Biochemist: The target is an IS200/IS605 family transposase from Gammaproteobacteria, or possibly one domain of it.

Target sequence: MPQSLSSVSIHLVFSIKNREPLLRDTDIRKEMHAFLGGVSKKLQCPPIIVGGMEDHVHLLCQLGRTVSQADWVKELKRVSSIWVKQRTPDLATFSWQNGYGAFSVSASHSDSVRKYIAEQEAHHKNRSFQDEYRVLLRKHGMEWDERYVWE

Starting minibinder, 71 residues: MEEKTDIPLKFASLEDGYFFVMELTDQIGTVLVELQPDPDNPGGVIFTVRVPTRFADLVRKMYDLFIELRR

Predicted structure:
Amino acid sequence: MPQSLSSVSIHLVFSIKNREPLLRDTDIRKEMHAFLGGVSKKLQCPPIIVGGMEDHVHLLCQLGRTVSQADWVKELKRVSSIWVKQRTPDLATFSWQNGYGAFSVSASHSDSVRKYIAEQEAHHKNRSFQDEYRVLLRKHGMEWDERYVWE
Amino acid sequence: MEEKTDIPLKFASLEDGYFFVMELTDQIGTVLVELQPDPDNPGGVIFTVRVPTRFADLVRKMYDLFIELRR
Repeated sequence: MPQSLSSVSIHLVFSIKNREPLLRDTDIRKEMHAFLGGVSKKLQCPPIIVGGMEDHVHLLCQLGRTVSQADWVKELKRVSSIWVKQRTPDLATFSWQNGYGAFSVSASHSDSVRKYIAEQEAHHKNRSFQDEYRVLLRKHGMEWDERYVWE
Repeated sequence: MEEKTDIPLKFASLEDGYFFVMELTDQIGTVLVELQPDPDNPGGVIFTVRVPTRFADLVRKMYDLFIELRR
């Protein structure tokens, strides 16, 4: 089946471990986005756009045929972590979280996702809500160890 | 092959949905999502998250807390 002739885009989101805002410096942040785009292109997953904020990144890319999604993400994280740790002593402890969100993006949604990523800094979030939600989760996490996830 | 469950979740914005999914990845690791516009709410989105079935109740409880806080 020549499914590989169809253009399929993947939107990838992953965060710095513990949501540390280690990309607060906007020059380093833009360098990270450019680095990830370059690595993705070399892996035959050409980027449409790369963006993000101080604690996470967004990549919208075409998924190539020569690597699995898992290997693509693993390599992106591996090389970018090595690069950023060498960029400045302040980032020597940089680590990406394990795991990622991956969104299959249809041609009809590609422009909306691209615009969101391009405008993300202008859409800066309700930090009060996000902090409160994390507190709420932590409160319930103390009642939710893995044994209590059973019905 | 681990059994998976699809859970459709509504959000008022892409930003809310991405934040929720990032929090979910902290708890359970990799999350696969299908994105659709919400036909009932302009600007809204539906994230259908595909997770191992053993985490389905956790996802639903996290979402219930998210919606409760939004009130």

Where does the binder sit?

Structural biologist: It covers the target's sheet around H11 and F103, pairs with the strand from Y100 to S104, and meets helices carrying Y116 and Y133. All structures and outcomes here are computed, and none is confirmed by experiment. Each design modifies the template, meaning the best design so far.

Biochemist: What does V31→Y do?

Structural biologist: Binder V31, in strand 2, makes backbone hydrogen bonds with target Y100 and A102. The modelled interface deteriorates sharply, leaving no reliable placement for the binder. A bulky ring probably doesn't fit where the strands pair.

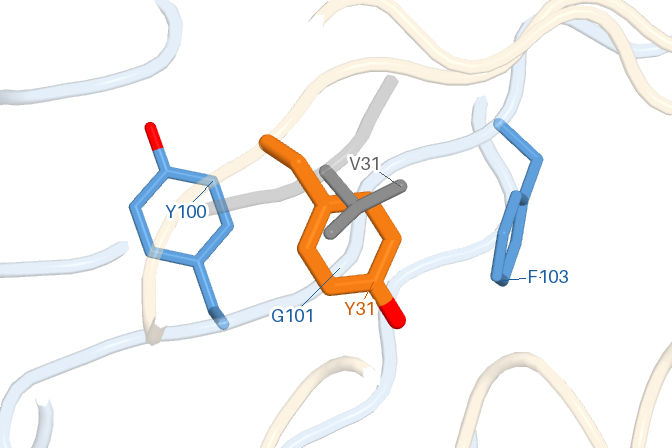
V31→Y, with the old side chain gray, the new one orange, and target Y100, G101 and F103 blue. These views use one predicted model apiece and draw its polar contacts as dashes; only those that persist from model to model count as bonds in the text.

Biochemist: And T25→K/D57→N/M62→I?

Structural biologist: T25, in helix 1, hydrogen-bonds to target Q97 and touches Y100. In helix 2, D57 has no lasting contact, while M62 meets target Y133 and L137. The combination is predicted to be very harmful. The binder's position becomes uncertain, and no single swap can be blamed.

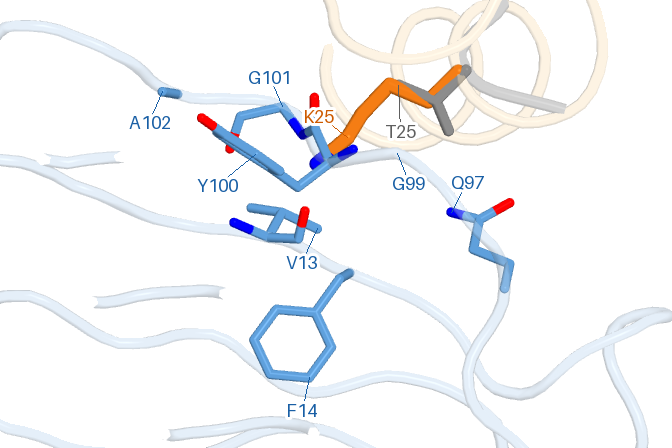
T25→K, overlaid on the earlier design's pose, near target Q97 and Y100.

Biochemist: What about D57→S/R70→Y?

Structural biologist: Of these helix 2 residues, only R70 rests steadily on the target, at F129. This design is computed to be strongly unfavorable, with no trustworthy pose to show why.

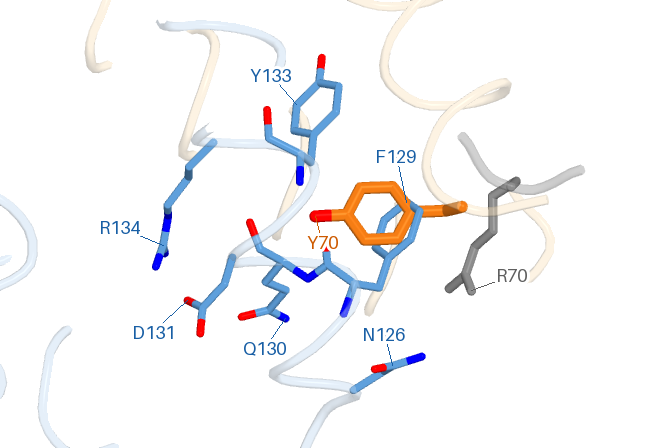
R70→Y, overlaid on the earlier design's pose, near target F129 and Y133.

Biochemist: How does E15→D fare?

Structural biologist: E15, in helix 1, lies against target Y116 and K125. Shortening it is predicted to be harmless, though no gain, so the template stays. Aspartate hydrogen-bonds to Y116, perhaps offsetting the lost K125 contact.

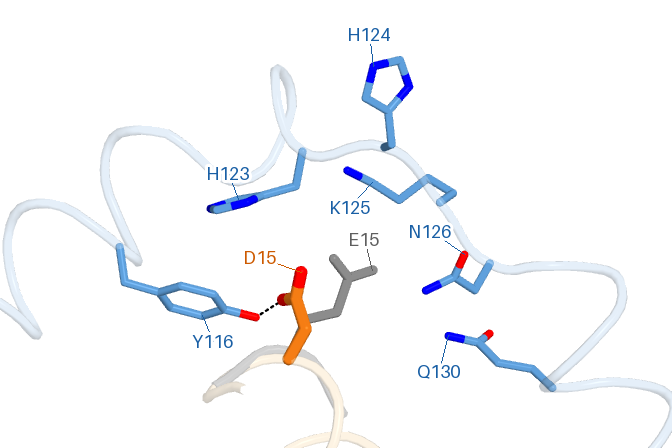
E15→D beside target Y116 and K125.

Biochemist: And M22→N/D26→Y, on the same helix?

Structural biologist: M22 contacts target V13, R19 and H56, and D26 forms a salt bridge with R19. The modelled interface holds level. N22 hydrogen-bonds to target S15, while Y26 bonds to the I16 backbone and lies against S15, R19, Q97 and W144. Gains seem to balance losses.

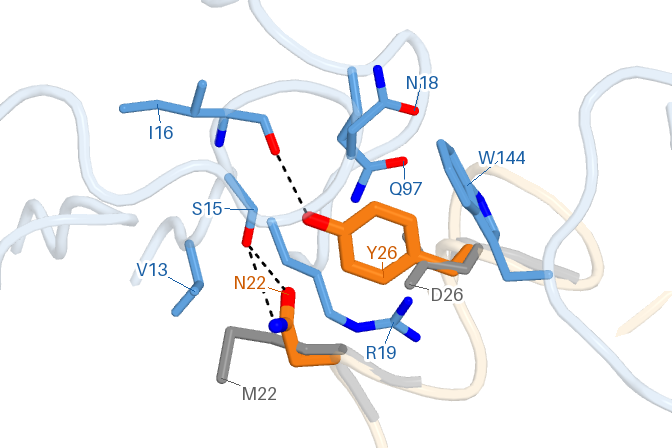
M22→N/D26→Y among target S15, R19, Q97 and W144.

Biochemist: What happens with Y18→V/L32→N/Q36→E?

Structural biologist: Y18, in helix 1, hydrogen-bonds to target H11 and presses on H58, F103 and Y116. In strand 2, L32 grazes target Q69 and A102, and Q36 grazes H109. The modelled interface improves greatly, making this the template. V18 still touches H11, F103 and Y116, N32 hydrogen-bonds to Q69, and E36 stays peripheral. Binder L14 now reaches target V113, so valine may let the helix settle closer, though no swap is isolated.

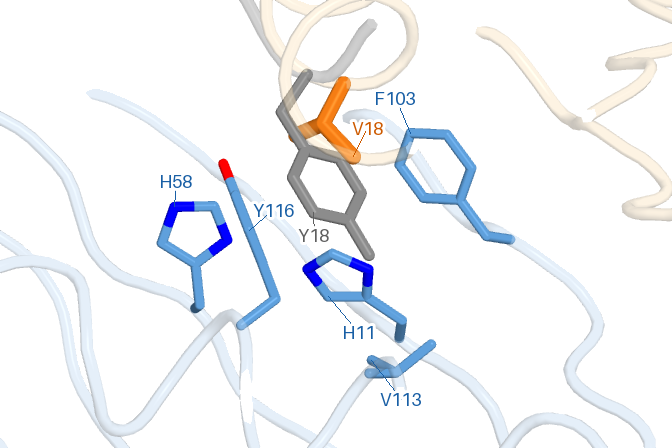
Y18→V facing target H11, F103 and Y116.

Biochemist: What about E15→Q/D26→Y/R54→V?

Structural biologist: E15 touches target Y116, D26 meets target R19 and W144, and R54, in helix 2, brushes target W150. Together the swaps are predicted to be very harmful. No dependable pose emerges to explain it, and Y26 is tolerated in the earlier pair.

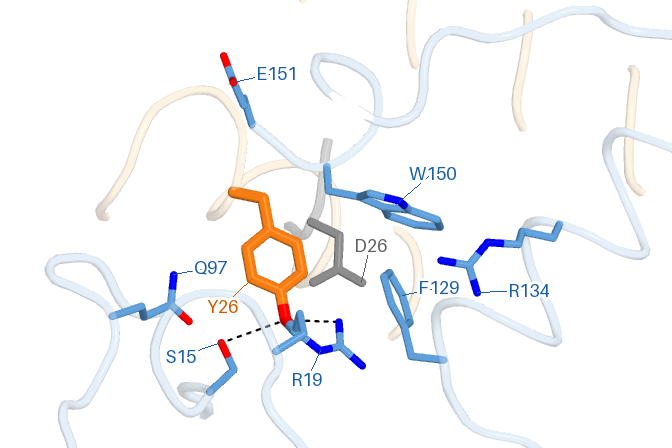
D26→Y with target S15, R19 and Q97.

Biochemist: And L14→Y?

Structural biologist: L14, in helix 1, sits against target V113 and Y116. The swap is computed to be favorable and joins the template. Tyrosine keeps those contacts while touching and hydrogen-bonding to target H11. A ring with a polar tip probably suits this hydrophobic patch bordered by histidine.

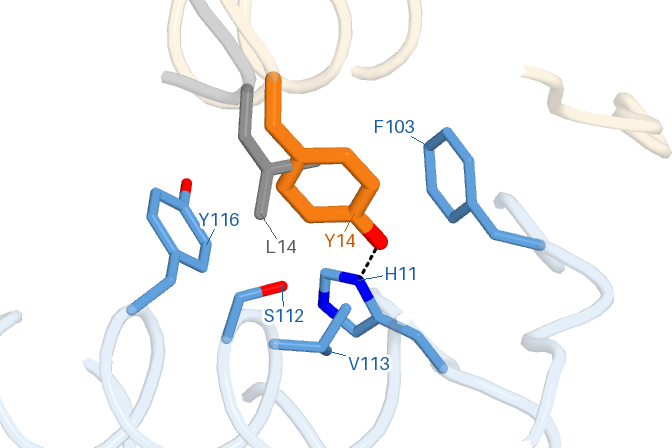
L14→Y beside target H11, V113 and Y116.

Biochemist: What does V49→L do?

Structural biologist: V49, in strand 3, has no persistent target contact. The change is computed to be neutral, presumably because leucine has none either.

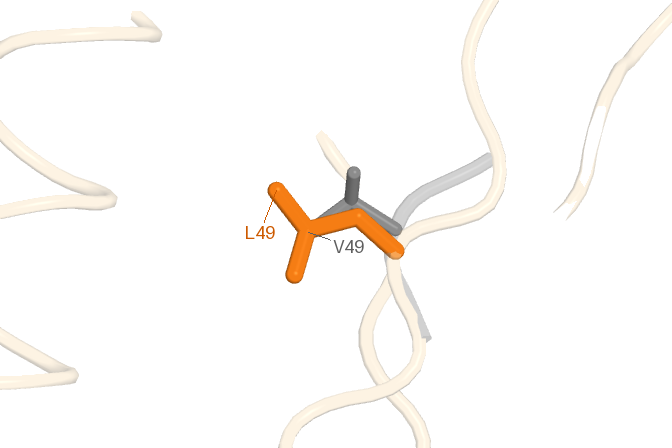
V49→L, with no target residue close enough to draw.

Biochemist: How about E15→D/E23→R?

Structural biologist: E15 meets target Y116 and N126. E23, also in helix 1, forms salt bridges with target R19 and R134 and touches Y133, but lies near the like-charged E143. The modelled interface fares about the same. R23 loses the bridges and approaches R19, and binder V18 leaves target H11. D15 may compensate by hydrogen-bonding to Y116 and pairing with target K125.

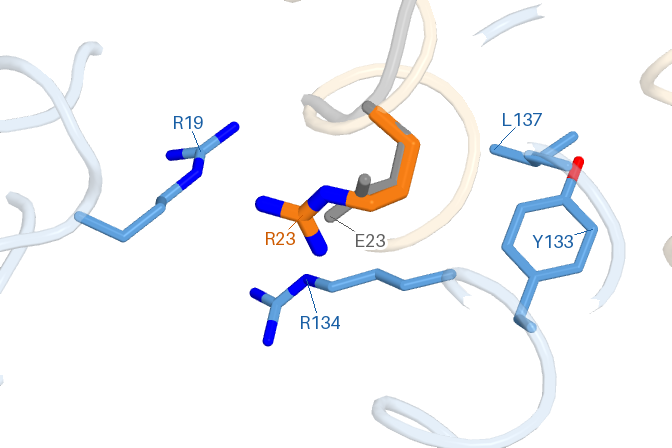
E23→R near target R19, Y133 and R134.

Biochemist: And K61→R?

Structural biologist: K61, in helix 2, leans on target H140 and M142. Arginine is predicted to be harmless, without benefit. It keeps the charge and the M142 contact, which apparently suffices.

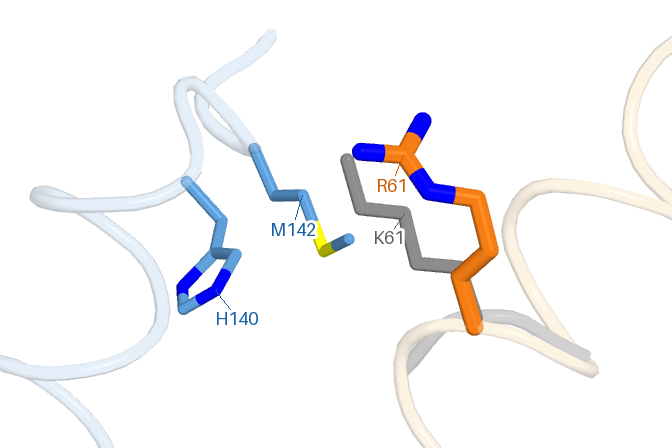
K61→R beside target H140 and M142.

Biochemist: What comes of M22→Q/V31→F/E34→R?

Structural biologist: M22 contacts target V13, H56 and R19, V31 pairs with the target strand, and E34, further along strand 2, skims target S104. The modelled interface deteriorates badly. F31 loses the backbone pairing, Q22 loses H56, R34 finds no stable partner, and binder V18 leaves target F103. Given V31→Y, I suspect the ring at 31, though the other swaps may contribute.

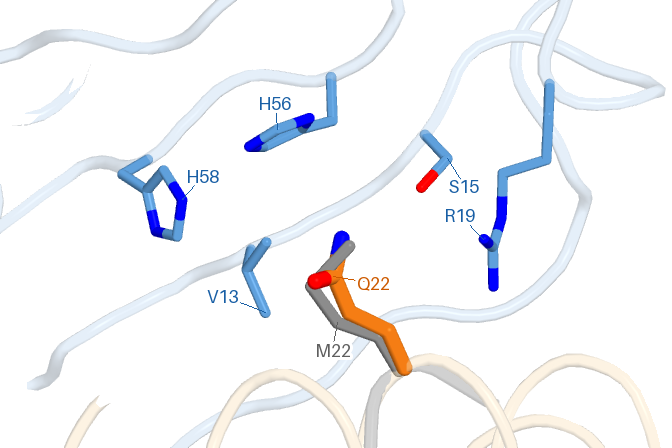
M22→Q near target V13, R19 and H56.

Biochemist: And D26→E?

Structural biologist: D26 pairs with target R19 and hydrogen-bonds to Q97. The longer acid is computed to be neutral. It trades Q97 for target W144 but keeps the salt bridge, a seemingly even exchange.

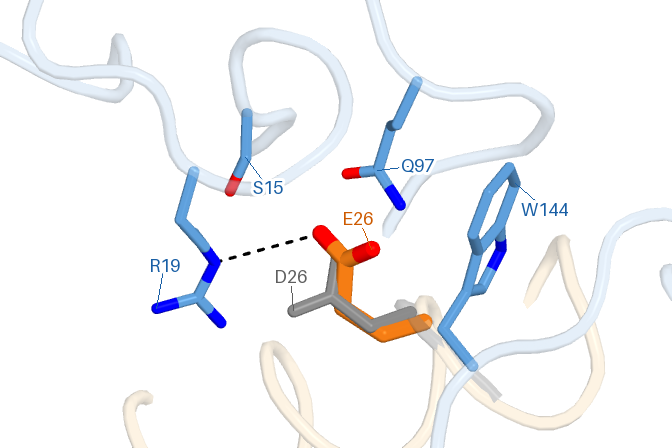
D26→E among target R19, Q97 and W144.

Biochemist: What about E34→S/M62→K/L65→Y?

Structural biologist: E34 skims target S104. In helix 2, M62 meets target Y133, L137 and M142, and L65 touches target L136 and H140. The set is predicted to be harmless, but isn't kept. S34 makes no lasting contact, while Y65 adds M142 and a hydrogen bond to H140. K62 retains methionine's contacts, plausibly helped by its long aliphatic stem.

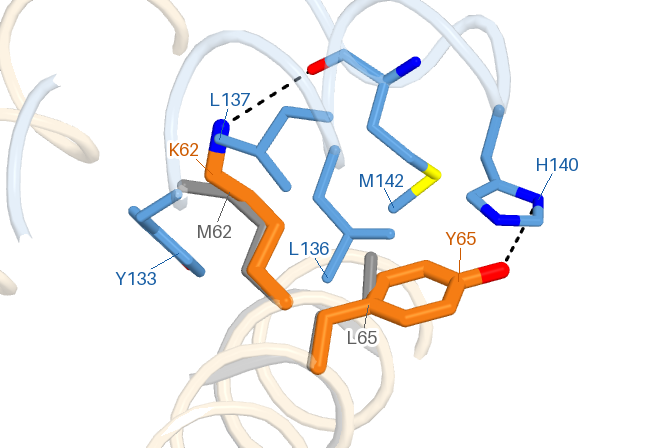
M62→K/L65→Y against target L136, L137, H140 and M142.

Biochemist: How does Y14→I/L69→Y fare?

Structural biologist: Y14 engages target H11, V113 and Y116, and L69, in helix 2, touches target F129, E132 and Y133. This pair is computed to be unfavorable. I14 touches target S112 and Y116 but loses H11 and V113. Y69 hydrogen-bonds to E132 and trades Y133 for target L136. Losing Y14 is the likelier cause, given its benefit alone.

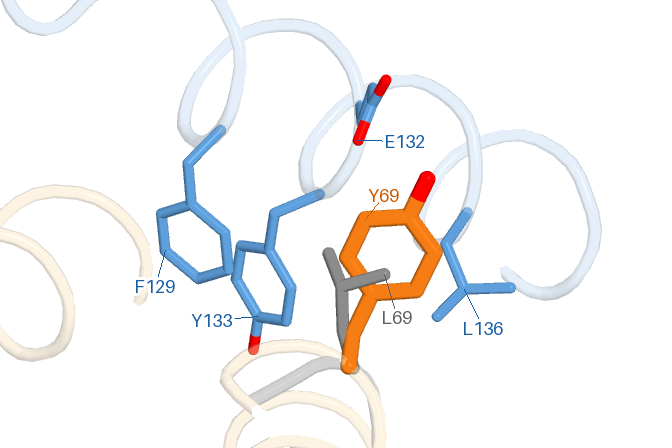
L69→Y near target F129, E132 and L136.

Biochemist: And V18→L/V31→M/V33→M?

Structural biologist: V18 touches target H11, F103 and Y116. V31 and V33 pair with the target strand, and V33 also touches F103. The modelled interface deteriorates greatly. Those contacts all persist, so they don't explain it, though larger side chains might cause crowding.

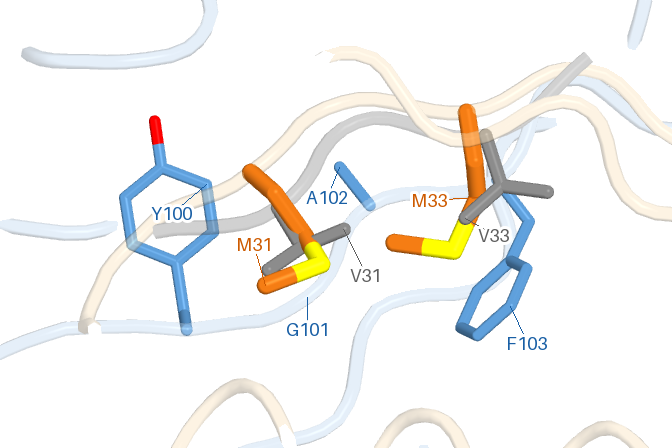
V31→M/V33→M along target Y100, G101, A102 and F103.

Biochemist: What does Q27→R/L35→V do?

Structural biologist: Q27, in helix 1, hydrogen-bonds to the backbone of target M142, and L35, in strand 2, rests on target H109. The pair is predicted to be helpful and enters the template. R27 keeps that bond, and V35 shifts to target F103. Binder F20 gains target Y133 and binder E34 bonds to target S104, while M22 loses its backbone bond to target R19. The strand may seat better, but neither swap can take sole credit.

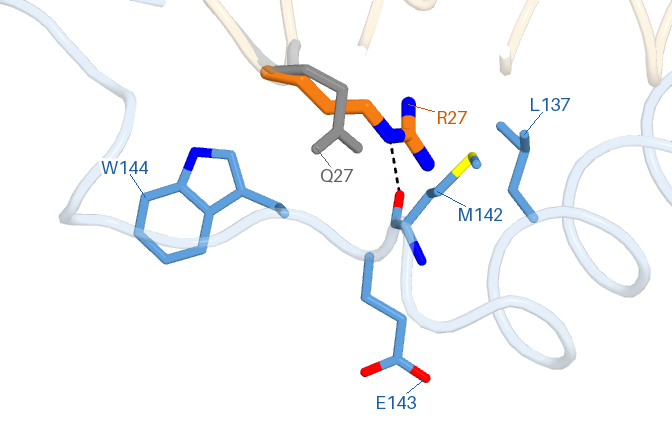
Q27→R beside target M142, E143 and W144.

Biochemist: Which design is best overall?

Structural biologist: That one, whose modelled interface is confidently placed and greatly improved over the start. It carries L14→Y/Y18→V/Q27→R/L32→N/L35→V/Q36→E.

Final sequence: MEEKTDIPLKFASYEDGVFFVMELTDRIGTVNVEVEPDPDNPGGVIFTVRVPTRFADLVRKMYDLFIELRR

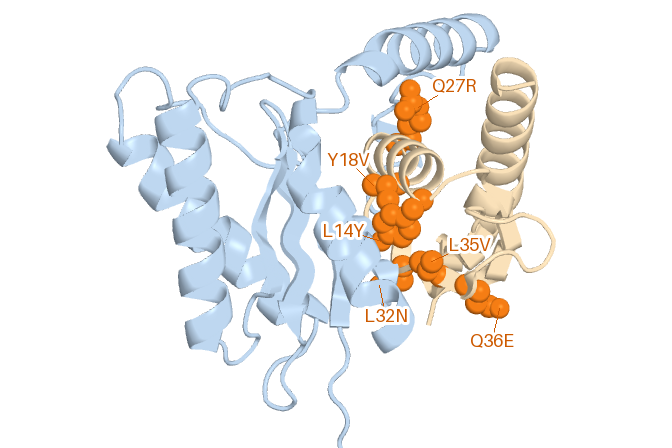
The final complex, with the target pale blue, the binder pale orange, and side chains that differ from the start as orange spheres.

Biochemist: So what does this target want from a binder?

Structural biologist: The predictions favor a strand that pairs with target Y100, A102 and S104 through compact valines at binder positions 31 and 33. On helix 1 they favor tyrosine at 14, reaching target H11. Valines at 18 and 35 against target F103, asparagine at 32 toward target Q69, and arginine at 27 are supported only in combinations.

Binder acids at 23 and 26 pair with target R19, though each can be replaced in a design that gains other contacts. On helix 2, hydrophobic M62, L65, F66 and L69 cover the target helix around Y133, with lysine at 62 and tyrosine at 65 tolerated together.

The main thing to avoid is bulk where the strands meet: every design that enlarges binder position 31 is computed to be strongly unfavorable, although only tyrosine is tried there alone.